The starting design was a helical minibinder of 91 residues, set against Activator of Hsp90 ATPase homologue 1/2-like C-terminal domain-containing protein from Alphaproteobacteria. All structures and binding effects described here were computed, and none was measured in an experiment.

Target sequence: MSDLQLKRVFPVSPEKLFAWVTTPDKLLKWWGPEGVHIPEHNLNLSRTGPWYSIMQNRDGQRFHVSGQVTHVDGPISVGFTWAWHDEVGTRGAESHVTFTIAATEDGAMLLIDHRDLDGSDTAARHEQGWTSTLRKLEAQLAELT

Starting binder sequence: MNYSGLSPEERERFERLRRLARELRERSEELPEDTRRLIRKLEAAIEKAPGSPEAGREAGRLALLLVFFGPEEDEEIRRILAEIWREVQRR

Structure prediction before any mutation:
Amino acid sequence: MSDLQLKRVFPVSPEKLFAWVTTPDKLLKWWGPEGVHIPEHNLNLSRTGPWYSIMQNRDGQRFHVSGQVTHVDGPISVGFTWAWHDEVGTRGAESHVTFTIAATEDGAMLLIDHRDLDGSDTAARHEQGWTSTLRKLEAQLAELT
Amino acid sequence: MNYSGLSPEERERFERLRRLARELRERSEELPEDTRRLIRKLEAAIEKAPGSPEAGREAGRLALLLVFFGPEEDEEIRRILAEIWREVQRR
């Protein structure tokens, strides 16, 4: 099992950052790596319970990821489980994501902790995916300042 | 599981997968080393998959890493990966 951790500072309050990483309207503006859109989902990280998204790339391929939101402690923290499904719908190995927010002098810091990934190659690829995803969030939040 | 336990359709599926994995490797020389490593691991997992459900699941996992997280630079490589992704998960 392997873990990854990413930190990014955004020029917004902790409360605004928390809303952007938990509420459906805001999540959908940045969820998924660059080039991906979300044709189907019930994304909502602001409350405990199930979530899923279908991510579709520019070639039309669909990738199903799902989990459970396991805690919400706004504006500080949200945790959820994460697993990819195969083409016949079988849910694969489960991993765990925590978003943690801390105030900074210049705004707020988001810490992404993604744990229990199945091997170092898996962790490295997911880190690349989160990095690409966070560029979209950075662009969204830069527009507001 | 061994080859003698596979239907003709299953044997044909694995033969297609082997051809696709070989073609992918042959086209991969100019890709980054981490991507080439994943492609070699995928080929190895596909080779073992007819006799091992675990290797079949590993092939599916490696294909996901290459298709969803992989480079979007070469249309032929993306096409081959899409075929592999579809085929490794069929039953």

The binder's second helix lay along the target helix bearing Asp121 and Arg125. Its third helix presented Leu64, Leu65, Val67, Phe68 and Phe69 to a surface that included target Phe63, Trp84 and Arg125. The fourth helix and the tail beyond it reached target Asp59, Phe63 and Glu87.

Following p.Arg37Glu, in the binder's second helix, predicted binding was enhanced. Arg37 had formed a salt bridge with target Asp121, whereas the glutamate made no lasting contact. Binder Arg61 meanwhile moved its salt bridge from target Asp118 to Asp121. Removing a competing arginine may have allowed a better pairing, although the contacts do not settle this. The variant became the working design.

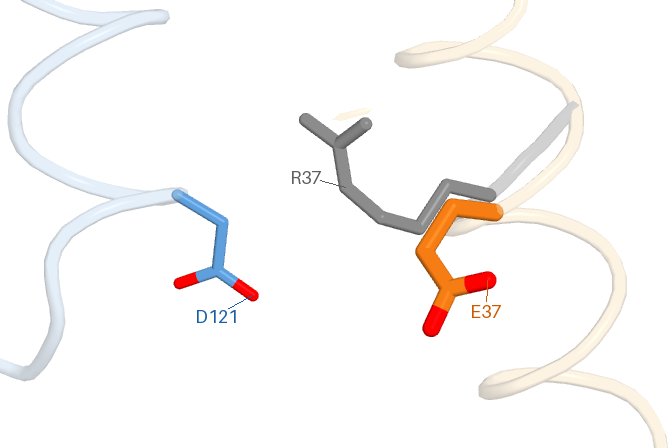
The site of p.Arg37Glu beside target Asp121, with the old side chain in gray, the new one in orange and target residues in blue. Here and below, any dashes link polar atoms that lie close in one sampled model; the text counts only contacts that most of the models share.

As a result of p.Trp85Met, in the fourth helix, much of the predicted affinity was lost. The tryptophan had rested against target Gln61 and Phe63, and methionine kept only Phe63. A thin, flexible chain probably could not cover the surface as the broad indole ring had, and Trp85 was kept.

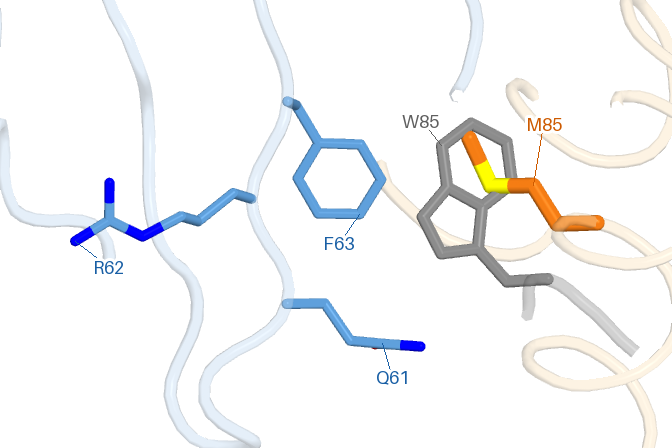
The p.Trp85Met mutation with target Gln61, Arg62 and Phe63.

With p.Thr35Gln in the second helix, the binder was expected to bind less well. Threonine had hydrogen-bonded to target Arg125, which glutamine only grazed, and the backbone hydrogen bond between binder Leu65 and that arginine also disappeared. The short threonine may have helped to position Arg125 for its other partners, and it stayed.

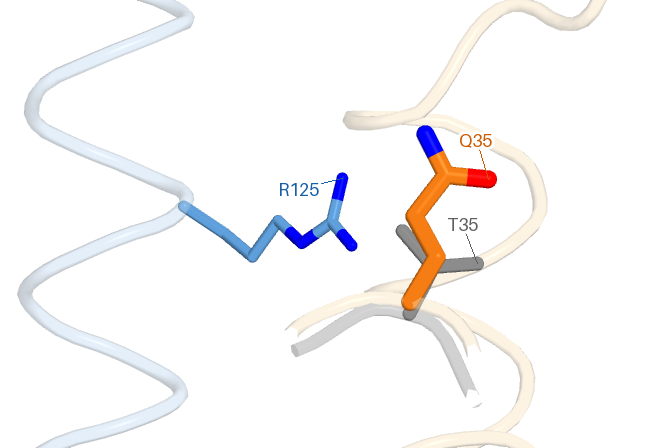
The p.Thr35Gln mutation next to target Arg125.

In the p.Phe68Thr variant, modelled recognition of the target was far poorer. From the third helix, Phe68 had reached into a hydrophobic patch formed by target Pro33, Val36, Met55, Phe63 and Trp84. With threonine, the binder could not be placed reliably. A small polar side chain would presumably leave this patch unfilled, and the mutation was dropped.

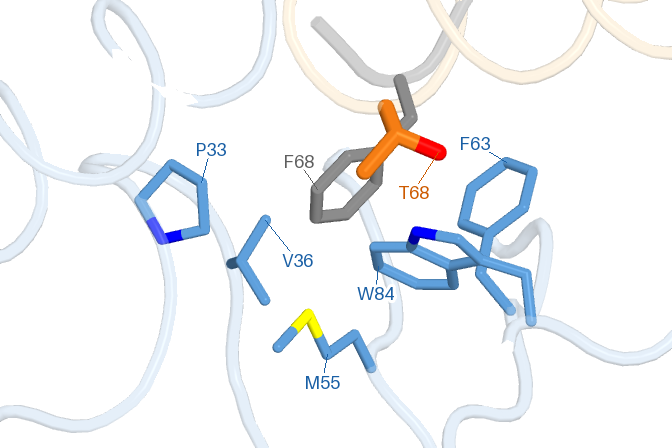
The p.Phe68Thr mutation among target Pro33, Val36, Met55, Phe63 and Trp84.

Following p.Phe69Thr, at the next position, predicted binding was sharply reduced. Phe69 had lain against target Trp84, Arg125, His126 and Gly129, and the variant had no dependable binding arrangement. Because glycine lacks a side chain, it lets a flat ring approach a helix closely, and threonine was probably too short to use that space. Phe69 remained.

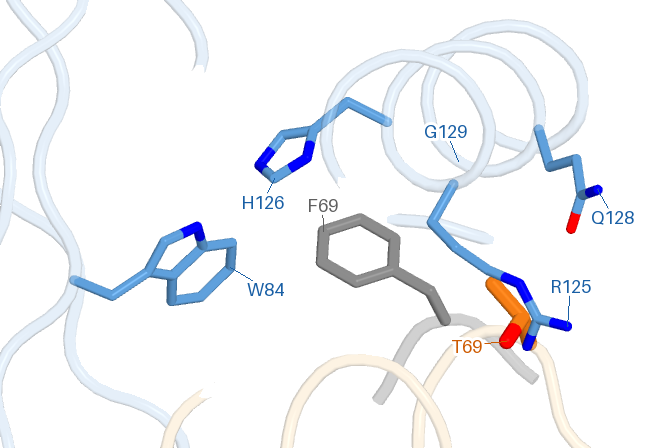
The p.Phe69Thr variant overlaid on the earlier pose, with target Trp84, Arg125, His126 and Gly129.

As a result of p.Lys41Glu, in the second helix, computed affinity fell. A salt bridge to target Asp121 gave way to two negative charges in close proximity, which likely repelled each other. The same reversal at position 37 had left the glutamate clear of Asp121, so nearby positions need not share a charge preference. Lys41 was retained.

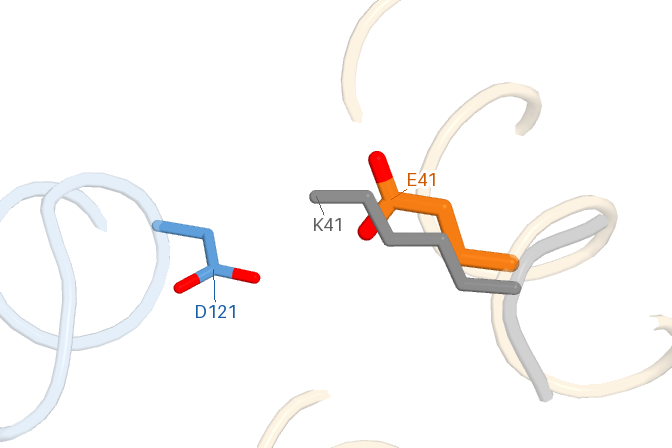
The p.Lys41Glu mutation beside target Asp121.

With p.Leu66Asp in the third helix, the binder was predicted to bind much more weakly. Leu66 had only brushed target Arg125, yet the variant could not be docked with confidence. Lost target contact hardly explains this. Aspartate is costly to bury and poorly suited to helices, so it may have disturbed the binder's own fold. The leucine stayed.

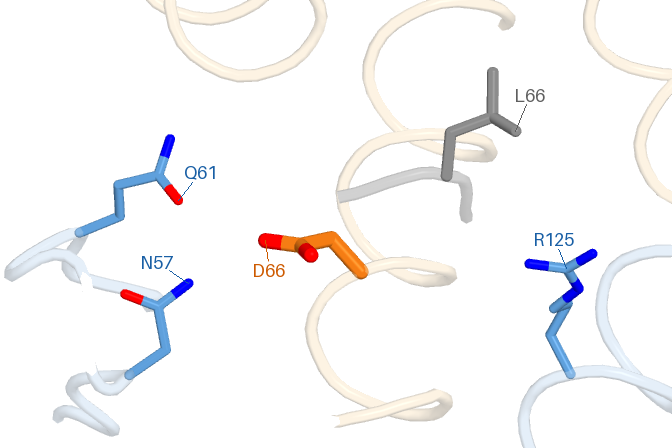
The p.Leu66Asp variant overlaid on the earlier pose, with target Asn57, Gln61 and Arg125.

In the p.Phe68Ile variant, predicted recognition was much poorer. Isoleucine still touched target Phe63 and Trp84 but no longer reached Pro33, Val36 or Met55, and binder Asp34 lost its salt bridge with target Arg125. Taken with the threonine result, this suggested that the patch needed the reach and shape of the ring as well as hydrophobicity. Phe68 was kept.

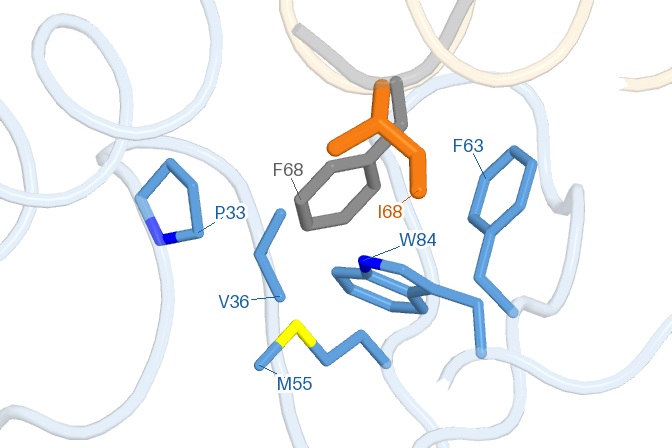
The p.Phe68Ile mutation with target Pro33, Val36, Met55, Phe63 and Trp84.

Following p.Leu65Glu, in the third helix, modelled binding was greatly reduced. Leucine had nestled against target Asp121, Thr122 and Arg125, and no trustworthy pose emerged with glutamate. An arginine nearby might seem to invite an acid, but charged residues also offer carbon atoms for packing. Glutamate probably spoiled that fit while bringing a negative charge toward Asp121, and it was not adopted.

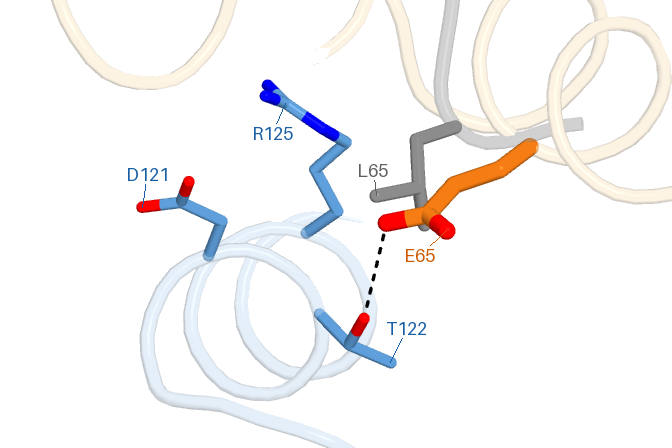
The p.Leu65Glu mutation with target Asp121, Thr122 and Arg125.

As a result of p.Leu38Met, in the second helix, predicted affinity declined. Methionine lay against target Asp121 and Arg125 just as leucine had, but binder Lys41 lost its salt bridge to Asp121. Even this conservative exchange seems to have unsettled a neighbouring pair, so Leu38 was left in place.

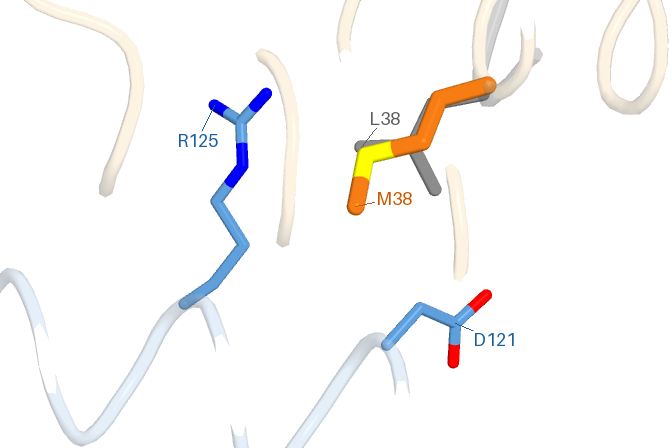
The p.Leu38Met mutation alongside target Asp121 and Arg125.

With p.Phe68Pro in place, the binder was expected to bind far less well. The ring that had spanned the target patch from Pro33 to Trp84 was gone, and the complex could not be modelled with confidence. Like threonine and isoleucine, proline probably lacked the reach, and with no backbone amide hydrogen it may also have distorted the third helix. The working design was unchanged.

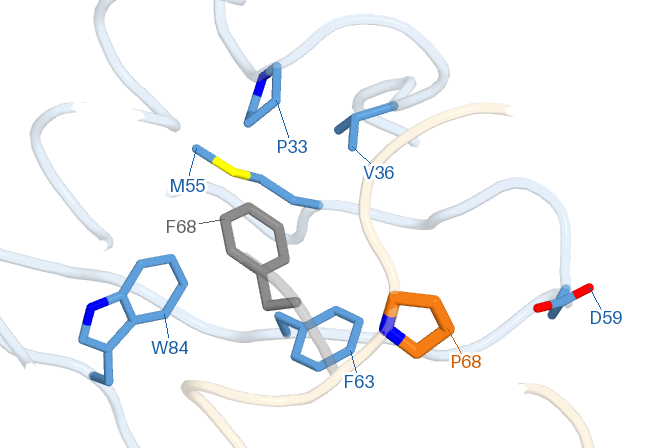
The p.Phe68Pro variant overlaid on the earlier pose, with target Pro33, Val36, Met55, Phe63 and Trp84.

In the p.Gln89Ala variant, altered in the binder's tail, predicted recognition was better. Glutamine had leaned on target Glu87 and hydrogen-bonded to its backbone. Alanine instead sat against target Asp86 and Val88, while binder Trp85 gained contact with Asp86 and Glu87. The smaller side chain may have let this target loop settle closer, outweighing the lost hydrogen bond. This became the working design, carrying p.Arg37Glu/p.Gln89Ala.

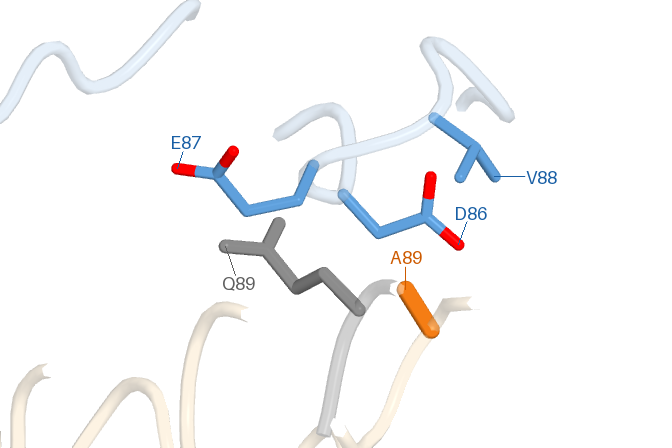
The p.Gln89Ala mutation beside target Asp86, Glu87 and Val88.

Following p.Trp85Glu, computed binding was severely reduced. The tryptophan had by now been resting on target Phe63, Asp86 and Glu87, and its replacement left the binder's placement uncertain. As with methionine, losing the broad ring was a likely cause, here perhaps compounded by repulsion from the acidic loop. Trp85 was retained.

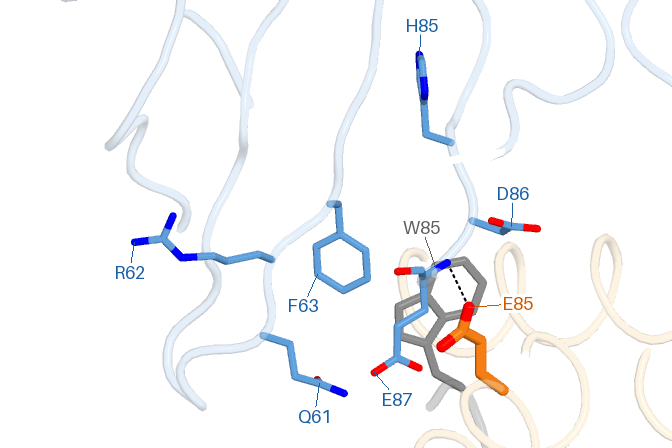
The p.Trp85Glu mutation with target Phe63, His85, Asp86 and Glu87.

As a result of p.Arg78Asp, in the fourth helix, some predicted affinity was lost. Arginine had lain against target Asp59 and formed a salt bridge with it, whereas aspartate put a like charge close by. Attraction had probably turned into repulsion, and the mutation was set aside.

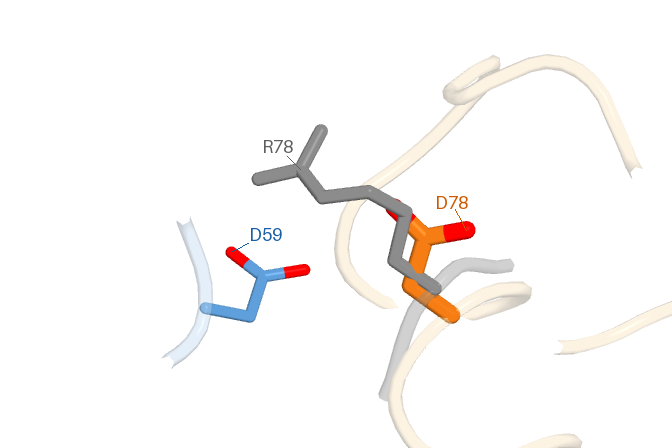
The p.Arg78Asp mutation next to target Asp59.

With p.Arg61Tyr in the third helix, the binder was predicted to bind much worse. Arg61 had formed a salt bridge with target Asp121 and hydrogen bonds with Thr122 and the backbone of Asp118. Tyrosine merely rested on Trp84 and Thr122. Binder Glu37 now lay near the like charge of Asp121, Leu65 lost contact with that aspartate, and both Asp34 and the Leu65 backbone lost their bonds to target Arg125. The arginine appeared to organize a wider polar network, and it was kept.

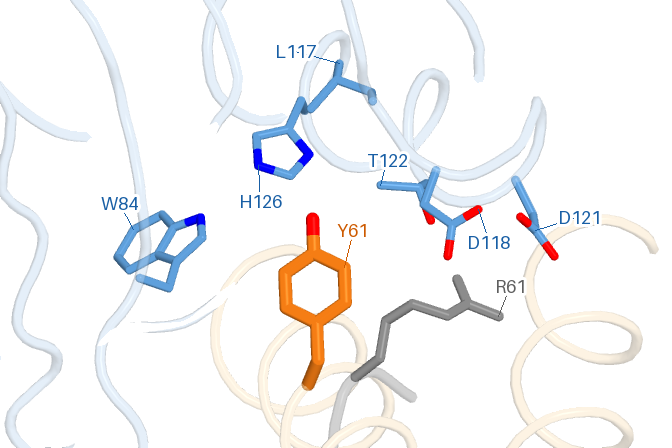
The p.Arg61Tyr mutation with target Trp84, Asp118, Asp121 and Thr122.

In the p.Pro71Ala variant, predicted recognition was essentially intact. Pro71, in the loop after the third helix, had only skimmed target Arg125, and alanine made no consistent contact. There was apparently little to gain or lose in this exchange, and the working design kept its proline.

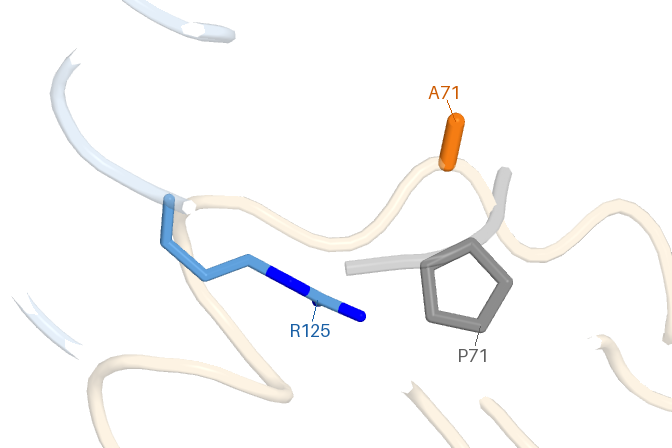
The p.Pro71Ala mutation near target Arg125.

Following p.Leu65Ser, modelled binding was strongly reduced. Serine still touched target Arg125 but gave up the packing on Asp121 and Thr122 and the backbone hydrogen bond. Binder Arg61 also lost its bonds to Asp121 and Thr122. Since neutral serine fared badly as glutamate had, leucine's nonpolar bulk was probably what this position needed, and it stayed.

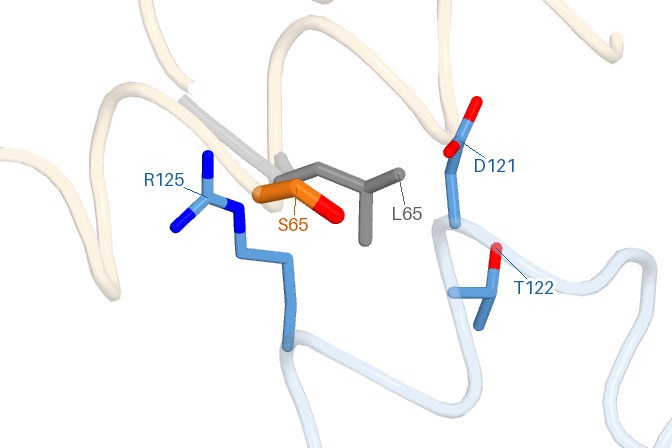
The p.Leu65Ser mutation with target Asp121, Thr122 and Arg125.

The best design overall was therefore p.Arg37Glu/p.Gln89Ala, which was predicted to bind far better than the starting design and had a confidently modelled interface.

Final binder sequence: MNYSGLSPEERERFERLRRLARELRERSEELPEDTRELIRKLEAAIEKAPGSPEAGREAGRLALLLVFFGPEEDEEIRRILAEIWREVARR

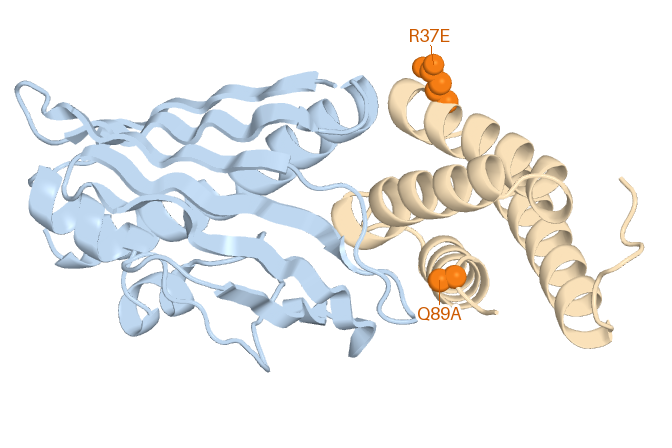
The final complex, with the target in pale blue, the binder in pale orange and the side chains of p.Arg37Glu/p.Gln89Ala as orange spheres.

For this target, the predictions favored large aromatic side chains at the heart of the interface. Binder Phe68 filled the patch around target Met55, Phe63 and Trp84, Phe69 lay by His126 and Gly129, and Trp85 spanned Phe63 and the acidic loop. Leucine was preferred at binder positions 38 and 65, against the target helix, and at 66, perhaps for the binder's own fold.

Around this core, they favored positive side chains at binder positions 41 and 61 for target Asp121 and at 78 for Asp59, with a short hydrogen-bonding threonine at 35 for Arg125. Glutamate was preferred to arginine at 37, where it made no lasting contact, and a small alanine to glutamine at 89. The changes to avoid, by these predictions, were shrinking the aromatic residues, putting polar side chains in place of the third helix's leucines, placing acids directly against target aspartates, and disturbing the network around Asp121 and Arg125.